Client: The target is a Vibrio heme/hemin ABC transporter substrate-binding protein, possibly just one domain: ARKAQAESLKQDVQAQVQALNANQPNQAKKKKVLFLLIHEGRPANVAGSQTTPDAIIQLAGGQNPAATQLSSYKPLSTEAMVEMQPDVILVSGRSYETLGGADAILKAMPLLAATPAGKNKDIITIDGHALVGGLGLKSLAEAKRLNALLYP

The starting minibinder is: SDEEVKAILKYVKKNAKSPEELERNMIKALKDFLKENPGLSRKEKIVYKIIFMQSVDAYYIQQ

A model of the two together, with the target as the first chain:
Amino acid sequence: ARKAQAESLKQDVQAQVQALNANQPNQAKKKKVLFLLIHEGRPANVAGSQTTPDAIIQLAGGQNPAATQLSSYKPLSTEAMVEMQPDVILVSGRSYETLGGADAILKAMPLLAATPAGKNKDIITIDGHALVGGLGLKSLAEAKRLNALLYP
Amino acid sequence: SDEEVKAILKYVKKNAKSPEELERNMIKALKDFLKENPGLSRKEKIVYKIIFMQSVDAYYIQQ
């Protein structure tokens, strides 16, 4: 019974991954995506490797420039963010609303205007429940949504 | 079912005293799980990474 239950979870994960692969975008170029935890009066933290935002970015067909240099959540200067040249910046929906949206975020970190994400105002939310809830099912749904946004 | 994975996660979460300790323990639990489940694809391994590591994310995101 417990072995059969473990196999069922494994089969569910396999099916969800196959559905995501079937919707894979053109692989010519991967978009660069950073996930930021932004707090007024403190340096922003970036999500590096071993984080759920990093996993969502990978499943969506993007690349996370922070993952090659950093593990977990680490402070990252705005200058370092600019050097990474993200095409998209992700924040949680709660943070986005609390900060006042994309324009307020760019006003707080004006150097980001020197990145494609800042120039195009590609500052996108991720549902907080996709980051902290369930057995990854909401995370897979957000990866599908992000995939569609990255590769319309 | 997801009950067995939840039991593993609950045990590791209960016994960690810091985000750093929780992270180390979840990485070990994930490594052991992947070793017992050979043949998972790269993307499947990423999904299990989410499943094991989300409690660490919660420490940082819910502050």

How does it sit?

Consultant: Mostly on its third helix. Binder Ile46, Val47 and Ile50 cover a largely nonpolar patch including target Val13, Ala55, Leu59 and Leu140. Binder Gln54 hydrogen-bonds to target Ser139 and the backbone of Ala130 and Leu131, and binder Asp57 to target Thr52 and Tyr73. Binder Ile61 rests against target Leu131 and Val132, and the first helix adds further contacts. All structures and outcomes here come from a prediction model, and real binding may differ.

Client: The first round is I27H, in the second helix. What happens?

Consultant: It is predicted to be deleterious. Ile27 only grazes target Gln50, whereas histidine lies against it. That closer contact does not explain the loss, and Ile27 stays.

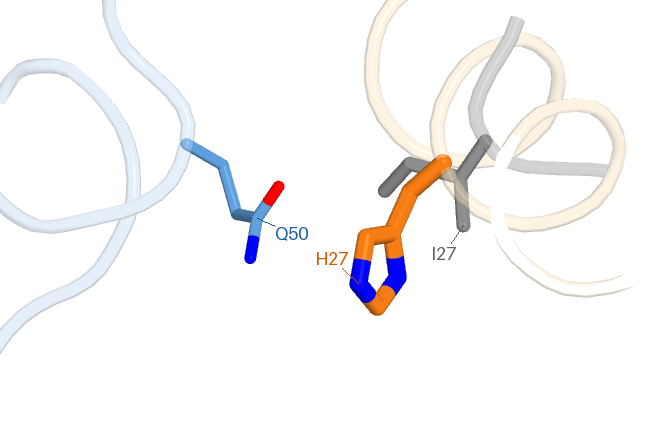
I27H beside target Gln50, with the old side chain gray, the new one orange and target residues blue. Only one of the repeated predictions is pictured each time, with dashes for its possible hydrogen bonds; a bond that most other predictions lack is treated as absent in the text.

Client: What about L40E, in a loop?

Consultant: A large predicted loss. Leu40 has no consistent target contact, yet with glutamate the binder cannot be placed reliably. Perhaps the leucine supports the binder's own fold.

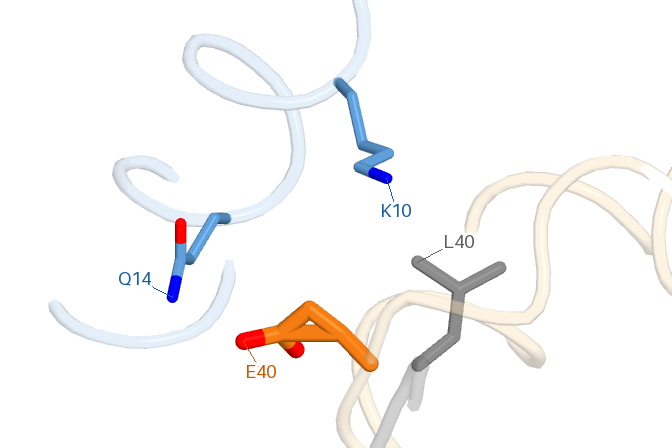
L40E overlaid on the earlier pose, with target Lys10 and Gln14.

Client: And K49Q, in the third helix?

Consultant: The modelled interface improves, and K49Q enters the parent sequence, on which later rounds build. Both side chains touch target Gln50, but binder Ile27 now settles against it too, and binder Gln54 gains a hydrogen bond to the target's Gly134 backbone. A shorter, neutral side chain may let the helix seat better.

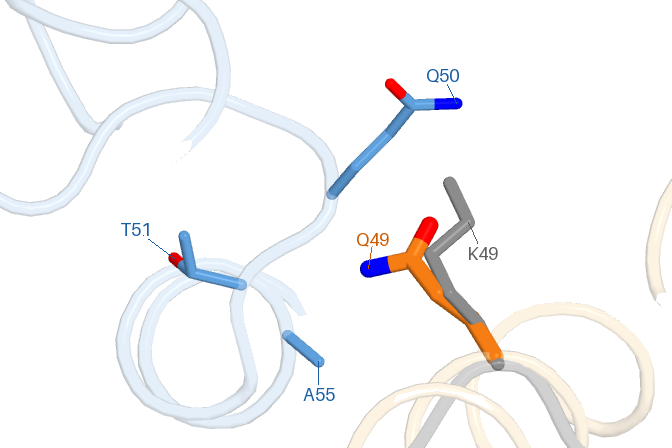
K49Q with target Gln50, Thr51 and Ala55.

Client: How does I46L fare?

Consultant: It is predicted to be beneficial and is carried forward. Leucine meets the same target residues, Ala55, Gln58 and Leu59. Binder Gln49 now touches target Ala55 and hydrogen-bonds to target Asp54, although the Gly134 bond goes. Leucine branches farther from the backbone than isoleucine, which may suit the helix.

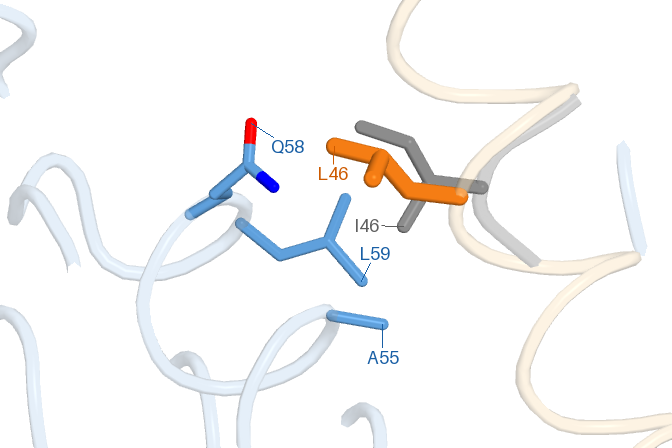
I46L with target Ala55, Gln58 and Leu59.

Client: And L46H at the same position?

Consultant: Predicted to be neutral, so Leu46 remains. Histidine keeps the same partners, while binder Val47 gains contact with target Leu59 and binder Gln54 loses its bond to the target's Leu131 backbone. The site apparently tolerates some polarity.

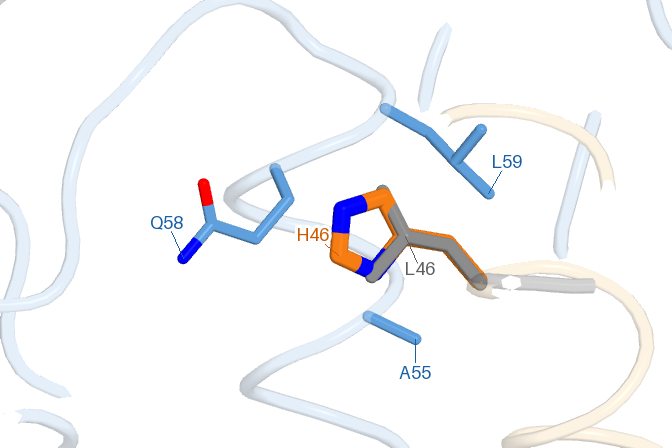
L46H with target Ala55, Gln58 and Leu59.

Client: What does D57T do?

Consultant: It is predicted to destabilize the complex greatly. Asp57 touches target Thr51 and hydrogen-bonds to Tyr73 and to both the side chain and backbone of Thr52. With threonine, no dependable arrangement emerges, probably because a hydroxyl cannot replace the carboxylate.

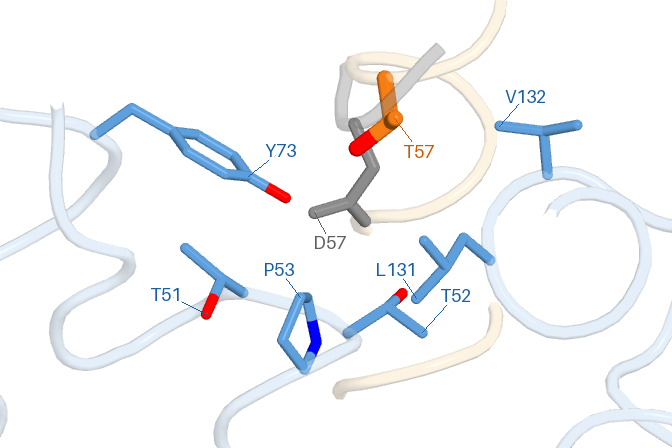
D57T overlaid on the earlier pose, with target Thr51, Thr52 and Tyr73.

Client: And I61E, near the end of that helix?

Consultant: The modelled interface deteriorates sharply. In the parent sequence Ile61 lies against target Tyr73 and Leu131, and with glutamate the binder's position becomes uncertain. A charge probably suits these nonpolar surfaces poorly.

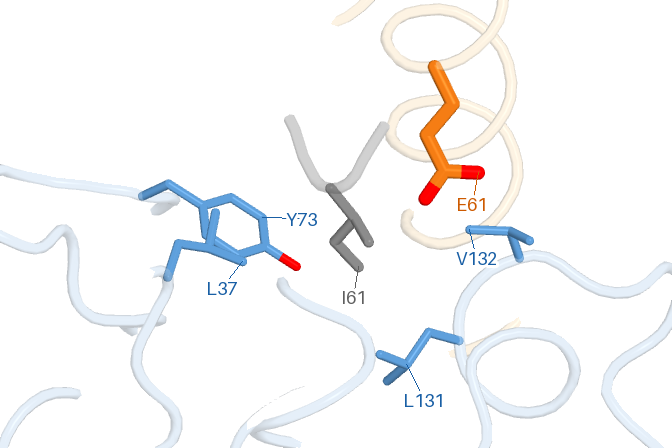
I61E overlaid on the earlier pose, with target Leu37, Tyr73 and Leu131.

Client: What about I61L?

Consultant: This substitution is predicted to be harmless, but brings no gain and is not kept. Leucine retains target Leu131 and trades Tyr73 for Phe35, suggesting that a similar hydrophobic group can serve.

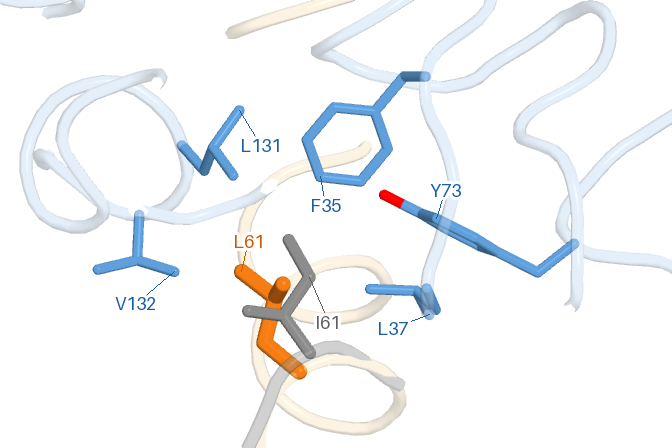
I61L with target Phe35, Tyr73 and Leu131.

Client: How does D57S turn out?

Consultant: A large predicted loss. The binder adopts a different pose, with serine hydrogen-bonding to the target's Val132 backbone instead of Thr52 and Tyr73. Serine seems unable to hold the original network.

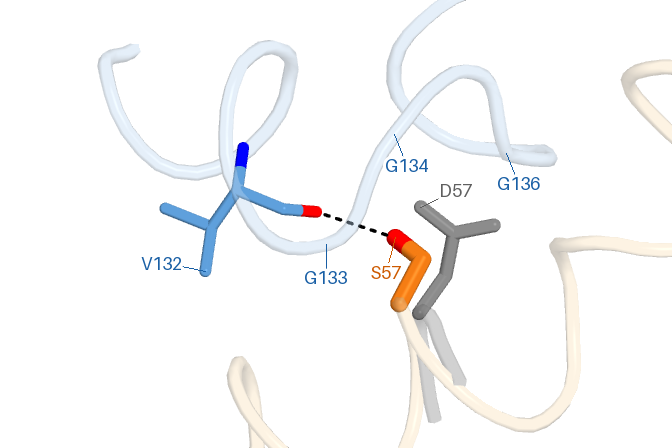
D57S with the old binder overlaid on the new pose, near target Val132, Gly133 and Gly134.

Client: And D57E?

Consultant: It is predicted to be strongly deleterious. Glutamate keeps the hydrogen bonds to target Thr52 and Tyr73 but no longer touches Thr51. Binder Gln54 also loses its contact with target Thr52 and its bond to the Leu131 backbone. The charge is unchanged, so the extra length probably disturbs the fit.

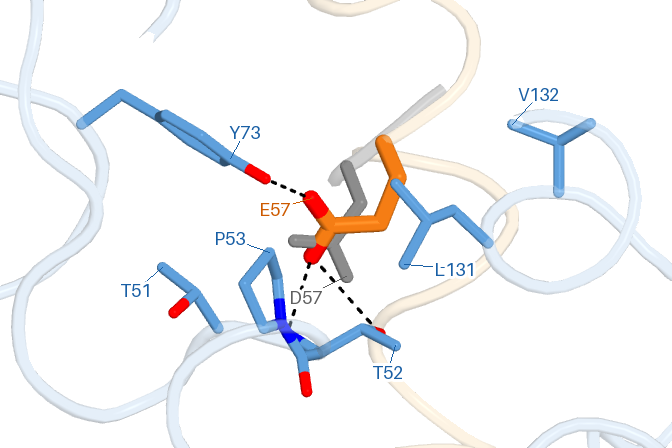
D57E with target Thr51, Thr52, Tyr73 and Leu131.

Client: What happens with I50N, midway along the helix?

Consultant: The modelled interface deteriorates markedly. Ile50 fits against target Thr52, Ala55 and Ser139, while asparagine instead hydrogen-bonds to Thr52 and Ser139. Binder Gln49 loses target Ala55, and binder Gln54 loses target Thr52. The new bonds apparently cannot repay the lost nonpolar packing.

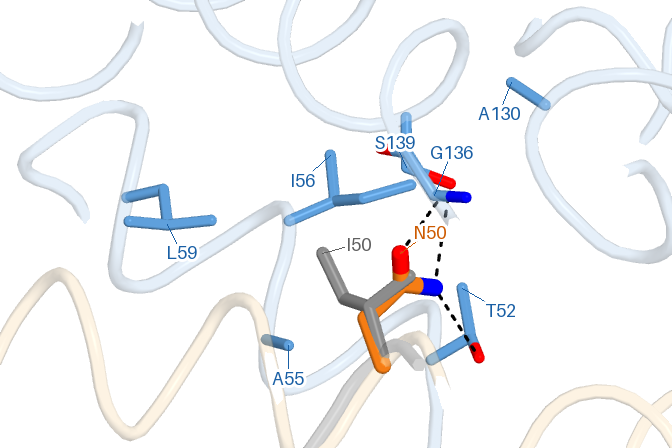
I50N with target Thr52, Ala55 and Ser139.

Client: What about D57N?

Consultant: Predicted to be very harmful. The model finds no convincing placement, where aspartate held target Thr52 and Tyr73. Asparagine is similar in size, but neutral, and swaps an acceptor for a donor. Taken with the other variants, this suggests that both the carboxylate and its reach matter.

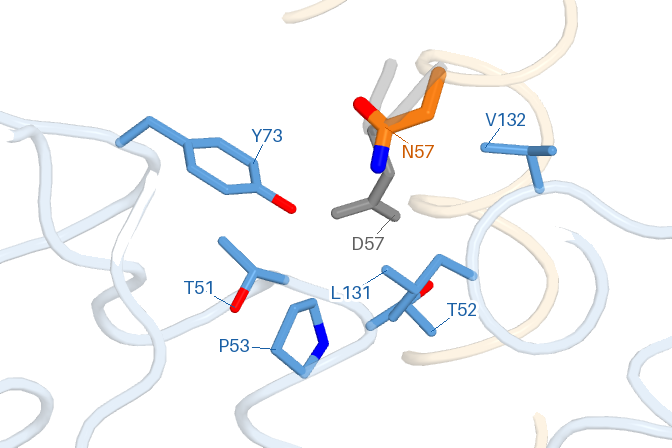
D57N overlaid on the earlier pose, with target Thr52 and Tyr73.

Client: And I61Q?

Consultant: It is predicted to destabilize the complex severely. Packing against target Tyr73 and Leu131 gives way to an uncertain pose. Glutamine is neutral, so charge alone is unlikely to explain the I61E result.

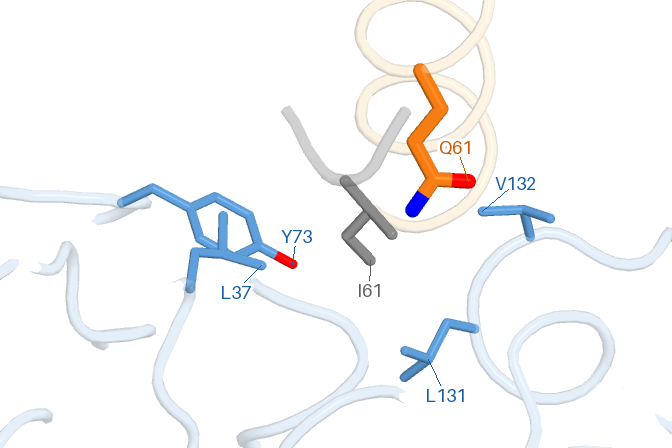
I61Q overlaid on the earlier pose, with target Tyr73, Leu131 and Val132.

Client: How does Q54M fare?

Consultant: The predicted loss is large. In the parent sequence, Gln54 hydrogen-bonds to target Ser139 and the backbone of Ala130, Leu131 and Gly133. Methionine has similar bulk but no amide to make those bonds, which may be why the binder finds no settled position.

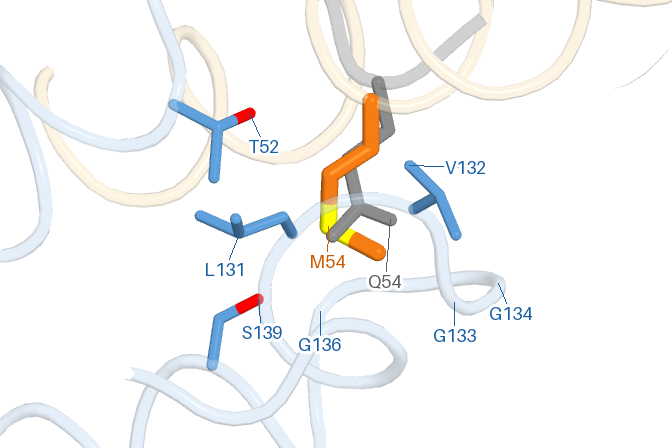
Q54M overlaid on the earlier pose, with target Leu131, Gly133 and Ser139.

Client: What does I61G do?

Consultant: It is predicted to be highly deleterious. No side chain remains to meet target Tyr73 and Leu131, and the docking becomes unreliable. Glycine may also loosen the helix, but lost hydrophobic bulk fits all the losses at this position.

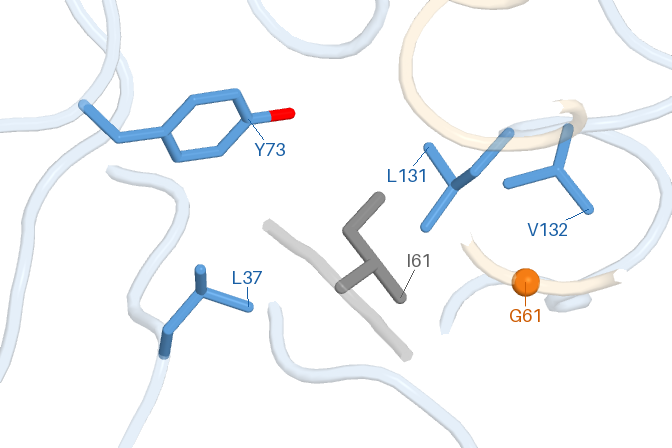
I61G overlaid on the earlier pose, with target Leu37, Tyr73 and Leu131.

Client: And S1G, at the binder's N-terminus?

Consultant: A predicted gain, so it joins the parent sequence. Ser1 touched target Gln5 in the starting design, but at this stage neither serine nor glycine makes a lasting contact. The contacts do not explain this result.

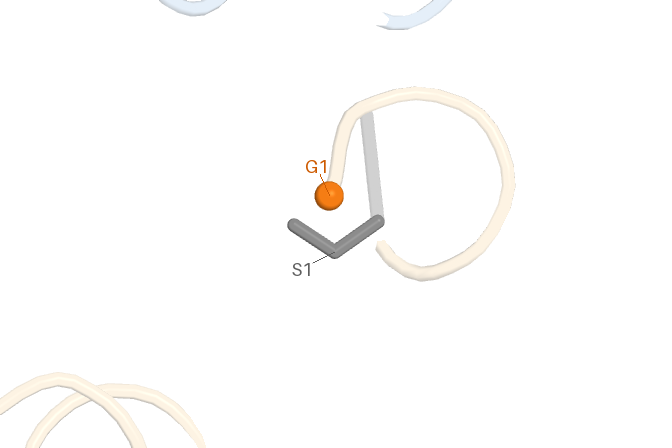
S1G, with no target residue close enough to be drawn.

Client: What about M53Q, in the third helix?

Consultant: The modelled interface deteriorates greatly, and Met53 stays. Both side chains only brush target Gln50 and Thr52, but the neighbouring binder Gln54 loses its packing against Thr52. Methionine may help indirectly, by holding the helix in position.

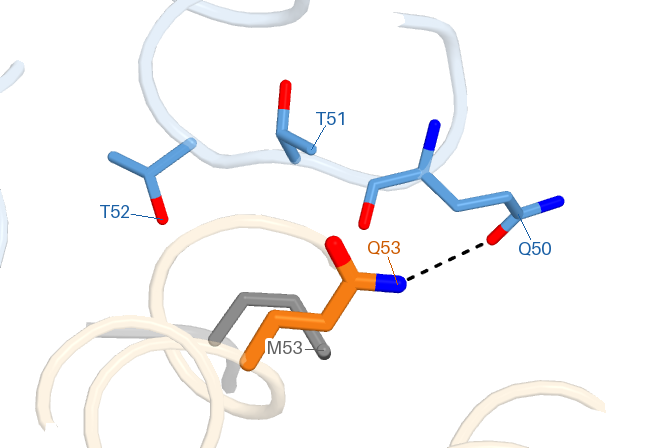
M53Q with target Gln50, Thr51 and Thr52.

Client: Which design comes out best overall?

Consultant: The one carrying K49Q, I46L and S1G, a large predicted gain over the start, with a confidently modelled interface: GDEEVKAILKYVKKNAKSPEELERNMIKALKDFLKENPGLSRKEKLVYQIIFMQSVDAYYIQQ

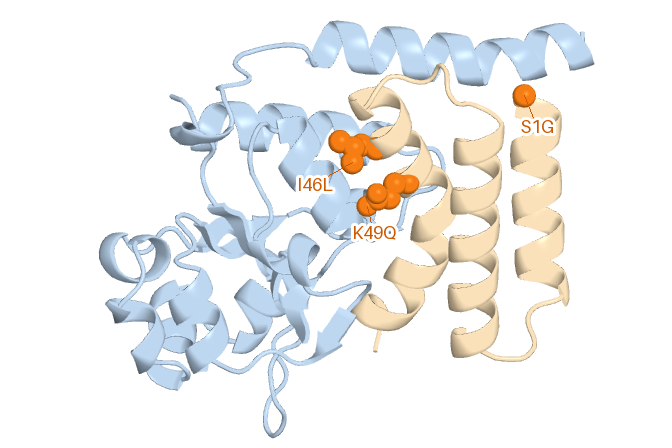
The whole final complex, target pale blue and binder pale orange, with the K49Q, I46L and S1G changes as orange spheres.

Client: So what does this target want from a binder?

Consultant: The predictions favor a helix combining precise polar anchors with nonpolar packing. The anchors are binder Asp57, a short carboxylate facing target Thr52 and Tyr73, and binder Gln54, an amide bonding to target Ser139 and the backbone between Ala130 and Gly134. For packing, they favor isoleucine at binder position 50, against target Thr52 and Ala55, and isoleucine or leucine at 61, against target Leu131. Leucine or histidine suits binder position 46, and glutamine is preferred to lysine at 49.

They argue against replacing either anchor, even with a close relative of aspartate, against polar side chains at 50 or 61, and against glycine at 61. They also favor keeping binder Leu40 and Met53, where polar substitutions bring large predicted losses despite little direct contact with the target.